Scientist: The target is an AAA family ATPase from Exiguobacterium: MIIQKVAAGETVTFSLRNGVLRFEDQVEIDLAARQGDVDRTIDVCLDNSLETMREGLGAWYVATIIVPARQQEYVETDEGGEVVDLPLDMKKVVLNLWPLPQVYLERKQAAQEVEQPETQNEVVEVAE

The starting nanobody, numbered sequentially along its chain, is: DVQLVESGGGLVQPGGSLRLSCAASGFTISSYSMGWFRQAPGKEREFIGGIQAIFGTIYYAVSVKGRFTISRDNSKNTLYLQMNSLRPEDTAVYYCAAVGRFFGLSEEVMDYWGQGTLVTVSS

Predicted complex (target, then binder):
Amino acid sequence: MIIQKVAAGETVTFSLRNGVLRFEDQVEIDLAARQGDVDRTIDVCLDNSLETMREGLGAWYVATIIVPARQQEYVETDEGGEVVDLPLDMKKVVLNLWPLPQVYLERKQAAQEVEQPETQNEVVEVAE
Amino acid sequence: DVQLVESGGGLVQPGGSLRLSCAASGFTISSYSMGWFRQAPGKEREFIGGIQAIFGTIYYAVSVKGRFTISRDNSKNTLYLQMNSLRPEDTAVYYCAAVGRFFGLSEEVMDYWGQGTLVTVSS
């Protein structure tokens, strides 16, 4: 997976496990399930109050994921040949991370001080 | 002084086509995310499509996808909306709007709005 920062600033905490992207326990995206016949752009945005994340357009960009079009391979057989779908190539997925607004970061920090759980990117496979 | 000026609205028959223009002054449109919105009589304004500033990603509402095409001409500082296969339900005042490059194409966060241009689709 290609990870890019759109601009300077703190970005969302995320994890990638078994092809599933998870953003701060708010949004979960199964990348292979989203693959179609064309390249797909998936946006994760904050709501209008800048408090919670949702998939789709919103008030502030959090992440933009580009899932490449499904690839196919022709496989010859004794009876001619067949076209088979290839699995999603995770190396071609692009994750664009946007700078988070200050009000969101301040709320997140306050919530962590009250709950006192560790915050970390839980990563099984991350392409940096 | 920032201005957005829509033009190209008018009366058209169902199945017809119109091209709307949004001429921007006071800023460079390539530095802003820009969107098209419409408001039918008695309804809330709705997002119909837009173009994201940094990546140039073009978005369409489901209701117009495949019929409407968004483009821009940076040399003319103008955003376009090509509307094909028009239907009576496309009758609305059409607005262009602009927002800074980190904001999404959400009505509530738009910094600048045009005055609107009326499109009427009627037999």
């Amino acid at each position: 997976m290609i990870i890019q920062k759109v601009a300077a600033g703190e970005t969302v905490t995320f994890s990638l496990r078994n092809g599933v992207l998870r953003f701060e326990d708010q949004v979960e995206i199964d990348l292979a399930a989203r693959q179609g016949d064309v390249d797909r752009t998936i946006d994760v945005c904050l709501d209008n109050s800048l408090e919670t994340m949702r998939e789709g357009l919103g008030a502030w960009y959090v992440a933009t994921i580009i899932v490449p079009a499904r690839q196919q391979e022709y496989v010859e057989t004794d009876e001619g040949g067949e076209v088979v779908d290839l699995p999603l190539d995770m190396k071609k997925v692009v994750l664009n991370l946007w700078p988070l607004p200050q009000v969101y970061l301040e709320r997140k920090q306050a919530a962590q001080e009250v709950e006192q759980p560790e915050t970390q990117n839980e990563v099984v496979e991350v392409a940096e | 002084d920032v201005q957005l000026v829509e033009s190209g609205g008018g009366l058209v028959q169902p199945g017809g086509s119109l091209r709307l223009s949004c001429a921007a002054s006071g800023f460079t449109i390539s530095s802003y995310s820009m969107g098209w919105f419409r408001q039918a009589p008695g309804k809330e304004r709705e997002f119909i499509g837009g173009i994201q500033a940094i990546f140039g990603t073009i978005y369409y509402a489901v209701s117009v996808k495949g019929r409407f095409t968004i483009s821009r001409d940076n040399s003319k500082n103008t955003l376009y909306l090509q509307m094909n296969s028009l239907r009576p339900e496309d009758t609305a005042v059409y607005y262009c709007a602009a927002v800074g490059r980190f904001f999404g194409l959400s009505e509530e966060v738009m910094d600048y709005w045009g005055q609107g241009t009326l499109v009427t689709v009627s037999s």

Colleague: All structures and binding outcomes here are computed, not measured.

Scientist: Would p.Ser33Asn, in the binder's CDR1, be worth keeping?

Colleague: Yes, predicted binding improves greatly, and this candidate becomes the parent. Ser33 has no steady target contact, while Asn33 just brushes target Tyr61. The longer amide may fill a little space, but so light a contact hardly explains the size of the gain.

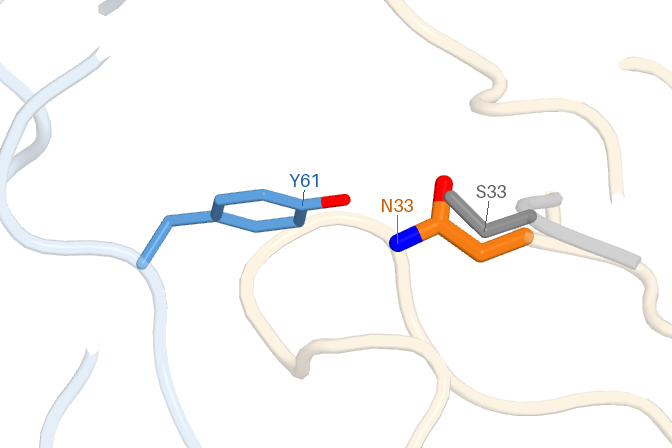
The p.Ser33Asn site near target Tyr61, with the old side chain gray, the new one orange and the target blue. The close-ups each come from a single predicted structure, whose polar contacts are dashed; some don't hold up in repeat predictions, and the text doesn't count them.

Scientist: Suppose I say p.Phe103Pro, in CDR3, impairs recognition. True?

Colleague: True, predicted recognition suffers badly. Phe103 rests against target Trp60, and with proline no reliable pose emerges. Proline removes the aromatic ring but also restricts the backbone, which may distort the loop.

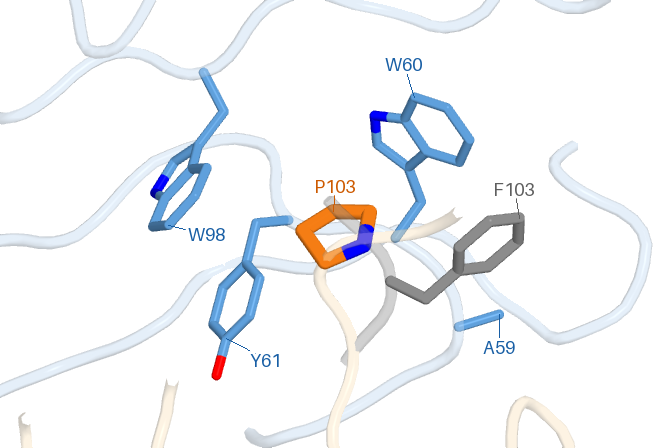
The p.Phe103Pro candidate laid onto the parent's pose, near target Ala59, Trp60 and Tyr61.

Scientist: Does p.Ser106Gly, also in CDR3, hurt or help?

Colleague: It hurts predicted binding severely. Ser106 sits against target Gly58, whereas the glycine candidate cannot be placed with confidence. Losing the side chain may remove a support and leave the loop too flexible.

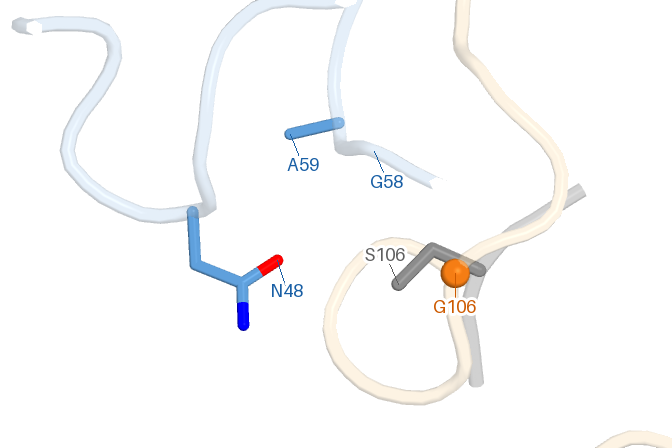
The p.Ser106Gly site with target Asn48, Gly58 and Ala59.

Scientist: Would p.Ile54Val, in CDR2, be a step backward?

Colleague: No, a predicted step forward, and it is carried on. Both side chains touch target Val6 and Trp98, so the smaller one may simply fit this hydrophobic patch more comfortably. The gain comes despite target Gly58 losing a backbone hydrogen bond to binder Gly104 and its contact with binder Ser106.

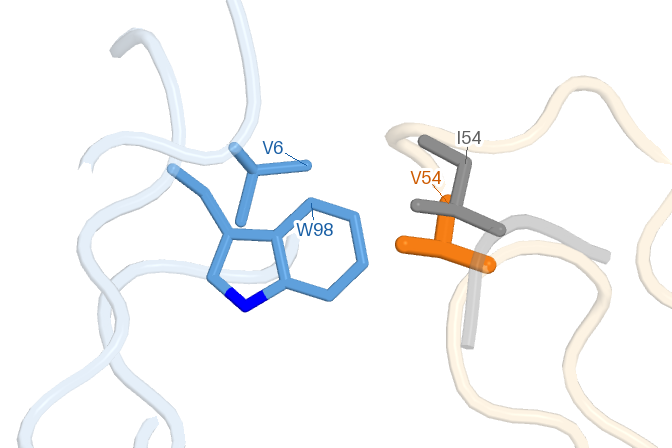
The p.Ile54Val site with target Val6 and Trp98.

Scientist: Is p.Gln52Lys, in CDR2, enhancing, neutral or detrimental?

Colleague: Strongly detrimental to modelled affinity. Gln52 lies against target Tyr61 and Trp98, while lysine yields no dependable complex. A positive charge may be costly to bury where a neutral amide fits.

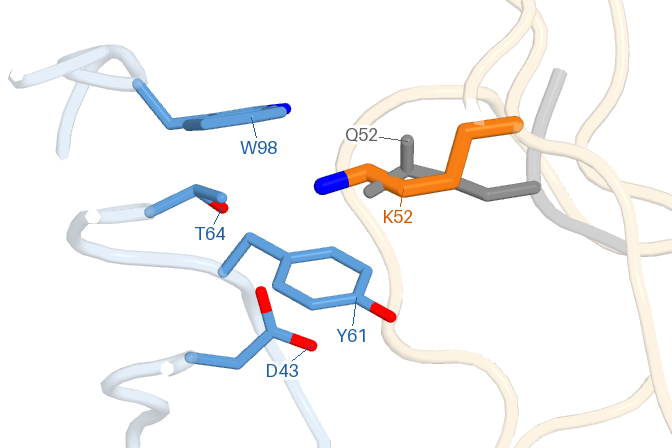
The p.Gln52Lys site with target Asp43, Tyr61, Thr64 and Trp98.

Scientist: Does p.Gly104Ile + p.Leu105Asn, in CDR3, undermine what the parent does well?

Colleague: Yes, predicted binding falls sharply. In the parent, Gly104 forms a backbone hydrogen bond with target Ala59, and Leu105 grazes target Leu57 and Gly58. The candidate has no trustworthy pose. A branched side chain might disturb that backbone pairing, but the two substitutions cannot be judged separately.

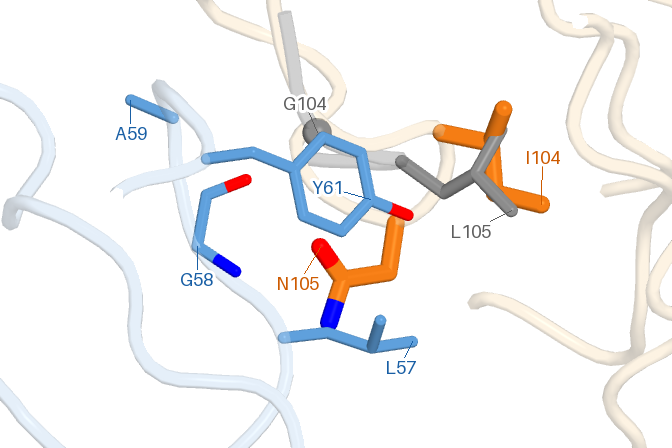
The p.Gly104Ile + p.Leu105Asn candidate laid onto the parent's pose, near target Leu57, Gly58 and Ala59.

Scientist: Would p.Tyr59Arg + p.Glu108Val, in CDR2 and CDR3, be worth adopting?

Colleague: Yes, computed binding improves, making this the parent. Tyr59 hydrogen-bonds to target Asp43 and Tyr61 and touches target Leu57; Arg59 instead forms a salt bridge with that aspartate. Val108, like the glutamate, contacts target Asn48.

Elsewhere, binder Gln52 gains a hydrogen bond to target Thr64, and binder Arg101 a backbone hydrogen bond to target Trp98. Binder Ser106 regains target Gly58, while binder Val54 leaves target Trp98. Charge pairing is a plausible benefit, though neither substitution can take sole credit.

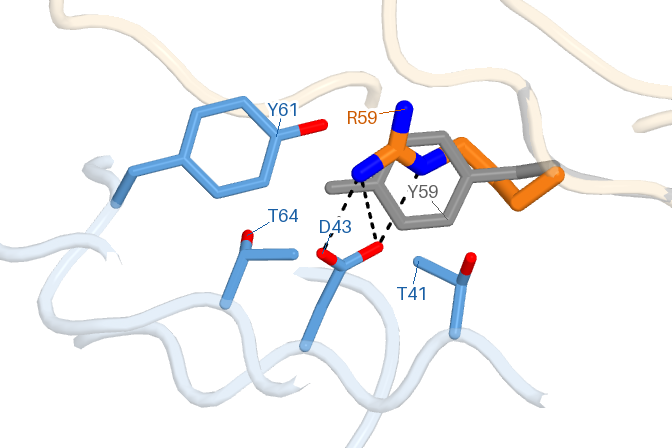
The p.Tyr59Arg site, with the old binder laid onto the new pose, near target Thr41, Asp43, Tyr61 and Thr64.

Scientist: Is it true that p.Phe102Trp + p.Leu105Met, in CDR3, would impair recognition?

Colleague: True, and the predicted loss is large. Phe102 nestles among target Ala7, Trp60, Trp98 and Pro99, pairing its backbone with target Tyr61. Tryptophan keeps all this and adds target Val6. Met105 settles against target Tyr61, which leucine only skims. The added contacts don't explain the decline, though tryptophan may be too bulky.

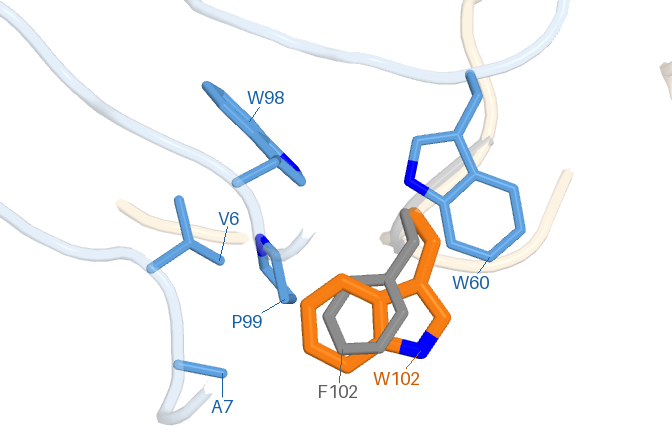
The p.Phe102Trp site with target Val6, Ala7, Trp60, Trp98 and Pro99.

Scientist: Back in CDR2, does p.Val54Met help or hurt?

Colleague: It hurts predicted binding. Methionine keeps valine's contact with target Val6 and reaches target Trp98, but binder Arg101 loses its backbone hydrogen bond to that tryptophan. As with isoleucine, the larger side chain seems to fit less well.

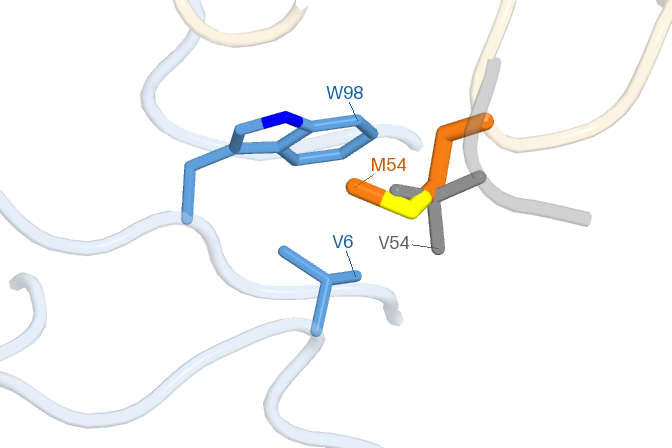
The p.Val54Met site with target Val6 and Trp98.

Scientist: Would p.Arg101Phe, in CDR3, set the binder back?

Colleague: Yes, modelled binding worsens greatly. The backbone hydrogen bond to target Trp98 gives way to ring contacts with target Val6 and Trp98. Binder Val54 gains contact with that tryptophan while binder Phe102 loses it, and binder Ser106 leaves target Gly58. The new ring may disrupt its neighbour's packing.

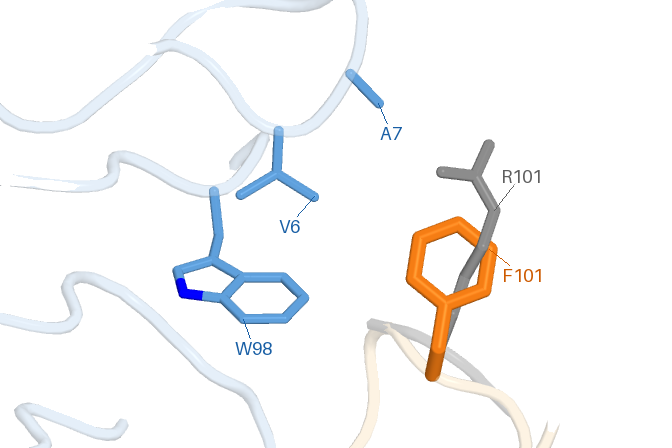
The p.Arg101Phe site with target Val6, Ala7 and Trp98.

Scientist: How would you classify p.Phe103Gly + p.Val108Glu, both in CDR3?

Colleague: Neutral for predicted affinity, so the parent stays. Position 103 goes from resting on target Trp60 to grazing it and its neighbours, and position 108 now only skims target Asn48. Binder Leu105 gains a backbone hydrogen bond with target Gly58, perhaps compensating. The ring appears dispensable here, suggesting that proline's trouble is its backbone constraint.

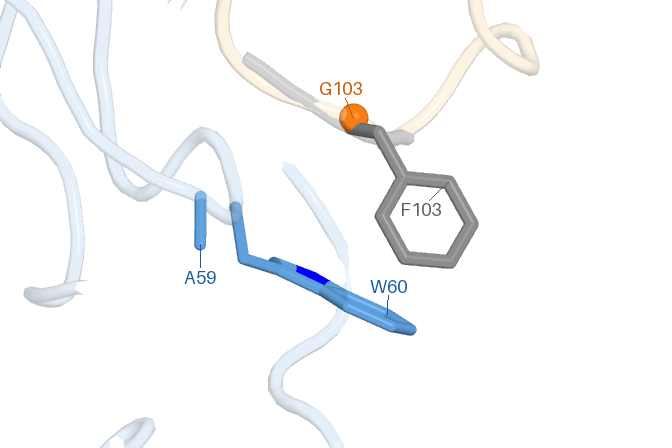
The p.Phe103Gly site with target Ala59 and Trp60.

Scientist: Does p.Gly104Lys + p.Val109Leu, in the same loop, undercut the parent?

Colleague: Yes, expected binding drops steeply. Lys104 keeps the backbone bond to target Ala59. On the target it adds a salt bridge with Asp43, a hydrogen bond to the Gly56 backbone, and contacts with Cys45 and Tyr61. Binder position 109 shifts from target Ala59 to Asn48.

However, binder Phe47 loses target Leu57, and binder Gln52 loses target Thr64 and Trp98, hydrogen-bonding to target Tyr61 instead. Lysine may be displacing established contacts, although leucine could contribute.

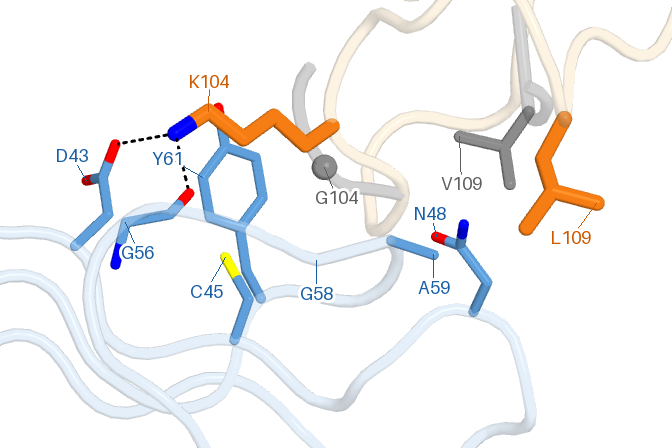
The p.Gly104Lys + p.Val109Leu sites with target Asp43, Cys45, Asn48, Ala59 and Tyr61.

Scientist: Would p.Phe102Asn be worth keeping?

Colleague: No, predicted binding declines. Asparagine retains target Trp60, Pro99 and the backbone bond to Tyr61, but loses target Ala7 and Trp98. Binder Gln52 and Arg101 also lose their hydrogen bonds, despite some new CDR2 contacts. A small polar group probably covers this hydrophobic pocket poorly.

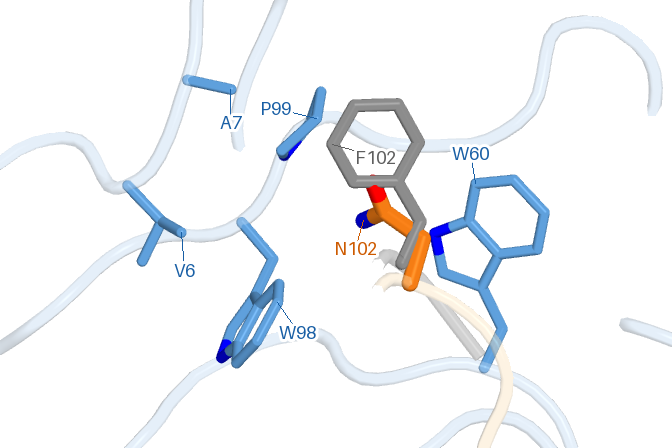
The p.Phe102Asn site with target Ala7, Trp60, Trp98 and Pro99.

Scientist: True or false: p.Phe102Val would impair recognition?

Colleague: True, by a wide predicted margin. Where phenylalanine fills the pocket, valine gives no convincing pose. Hydrophobicity alone seems insufficient, and a short, branched side chain may have an unsuitable shape.

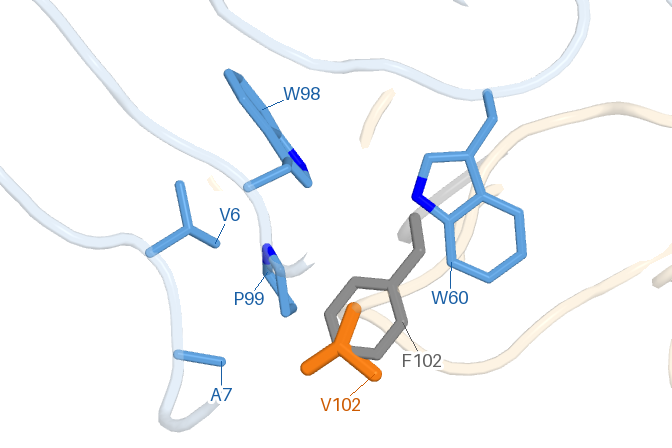
The p.Phe102Val site with target Ala7, Trp60, Trp98 and Pro99.

Scientist: Does p.Phe102Ile + p.Leu105Ile hurt or help?

Colleague: It hurts computed binding badly. The parent's Phe102 pocket contacts and light Leu105 contacts give way to an uncertain pose. That echoes valine at 102, though the substitution at 105 may share the blame.

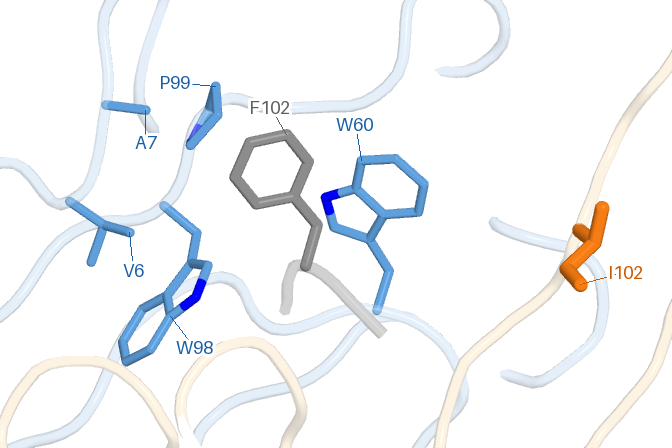
The p.Phe102Ile site, with the candidate laid onto the parent's pose, near target Trp60, Trp98 and Pro99.

Scientist: Would p.Val54Ile + p.Phe102His be a step backward?

Colleague: Yes, predicted binding is far weaker. Position 54 trades target Val6 for Trp98. His102 preserves most of phenylalanine's contacts but loses target Ala7. Its smaller, more polar ring may suit the pocket less well, and restoring isoleucine reverses an earlier gain, so both could matter.

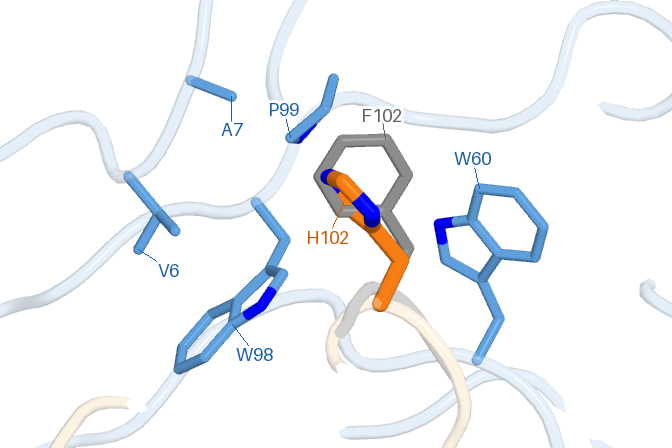
The p.Phe102His site with target Ala7, Trp60, Trp98 and Pro99.

Scientist: Is p.Gly104Leu enhancing, neutral or detrimental?

Colleague: Highly detrimental to predicted affinity. Leucine keeps the backbone bond to target Ala59 and adds contacts with target Cys45 and Leu57 through Tyr61. Yet binder Phe47 loses target Leu57, and binder Gln52 loses target Tyr61 and Thr64. This lone substitution strengthens the inference that bulk at 104 pushes other binder residues away.

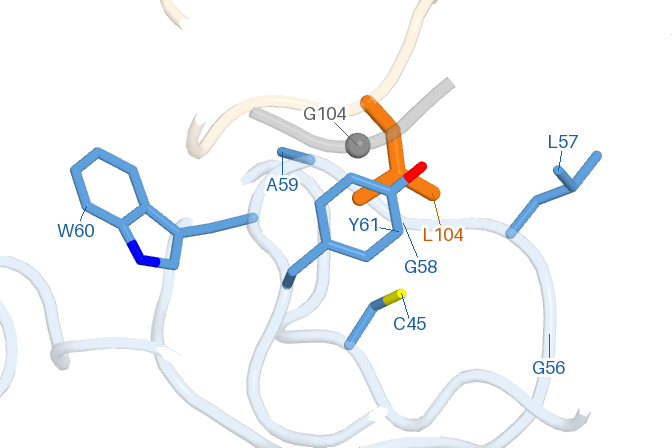
The p.Gly104Leu site with target Cys45, Leu57, Ala59 and Tyr61.

Scientist: Does p.Ser106Asp undermine the parent's strengths?

Colleague: No, it keeps pace in predicted binding, though it is not carried forward. Both residues touch target Gly58. Aspartate exchanges serine's hydrogen bond to target Asn48 for a salt bridge with target Arg54, while binder Val108 loses target Asn48. The gains and losses may cancel.

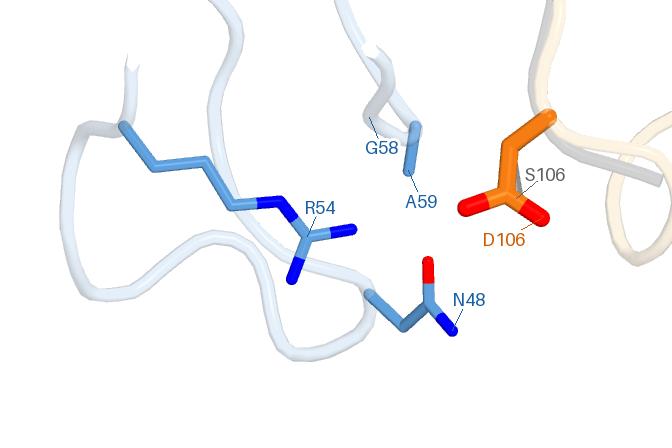
The p.Ser106Asp site with target Asn48, Arg54 and Gly58.

Scientist: Which candidate is best overall?

Colleague: The one carrying p.Ser33Asn + p.Ile54Val + p.Tyr59Arg + p.Glu108Val. It has a confidently modelled interface and is predicted to bind far better than the start.

Its sequence is: DVQLVESGGGLVQPGGSLRLSCAASGFTISSYNMGWFRQAPGKEREFIGGIQAVFGTIRYAVSVKGRFTISRDNSKNTLYLQMNSLRPEDTAVYYCAAVGRFFGLSEVVMDYWGQGTLVTVSS

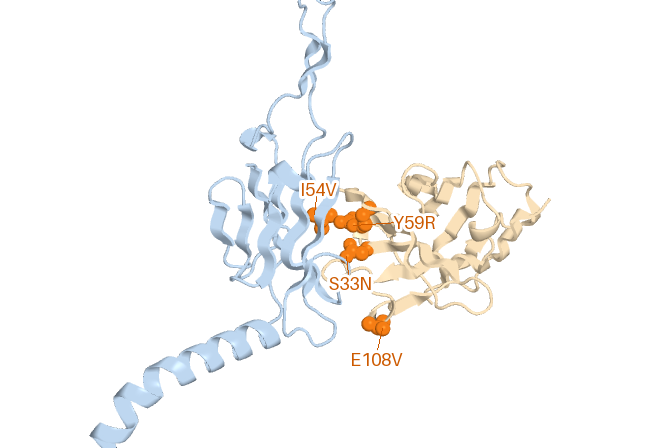
The final complex, target pale blue and binder pale orange, with side chains that differ from the start as orange spheres.

Scientist: What does this target want from a binder?

Colleague: The predictions favor a CDR3 that pairs its backbone with target Ala59 and Tyr61. That loop does best with glycine at 104 and with phenylalanine at 102, seated among target Ala7, Trp60, Trp98 and Pro99. A small polar residue, serine or aspartate, suits binder position 106.

In CDR2, they favor neutral Gln52 against target Tyr61, Thr64 and Trp98, and compact Val54 beside target Val6. Binder Arg59 opposite target Asp43 is favored too, at least when introduced with binder Val108. In CDR1, asparagine is strongly preferred to serine at 33, for unclear reasons.

On the binder, they argue against lysine at 52, larger residues at 54, phenylalanine at 101, replacing Phe102, proline at 103, bulk at 104 and glycine at 106. Extra contacts tend to bring no predicted benefit when they displace existing ones.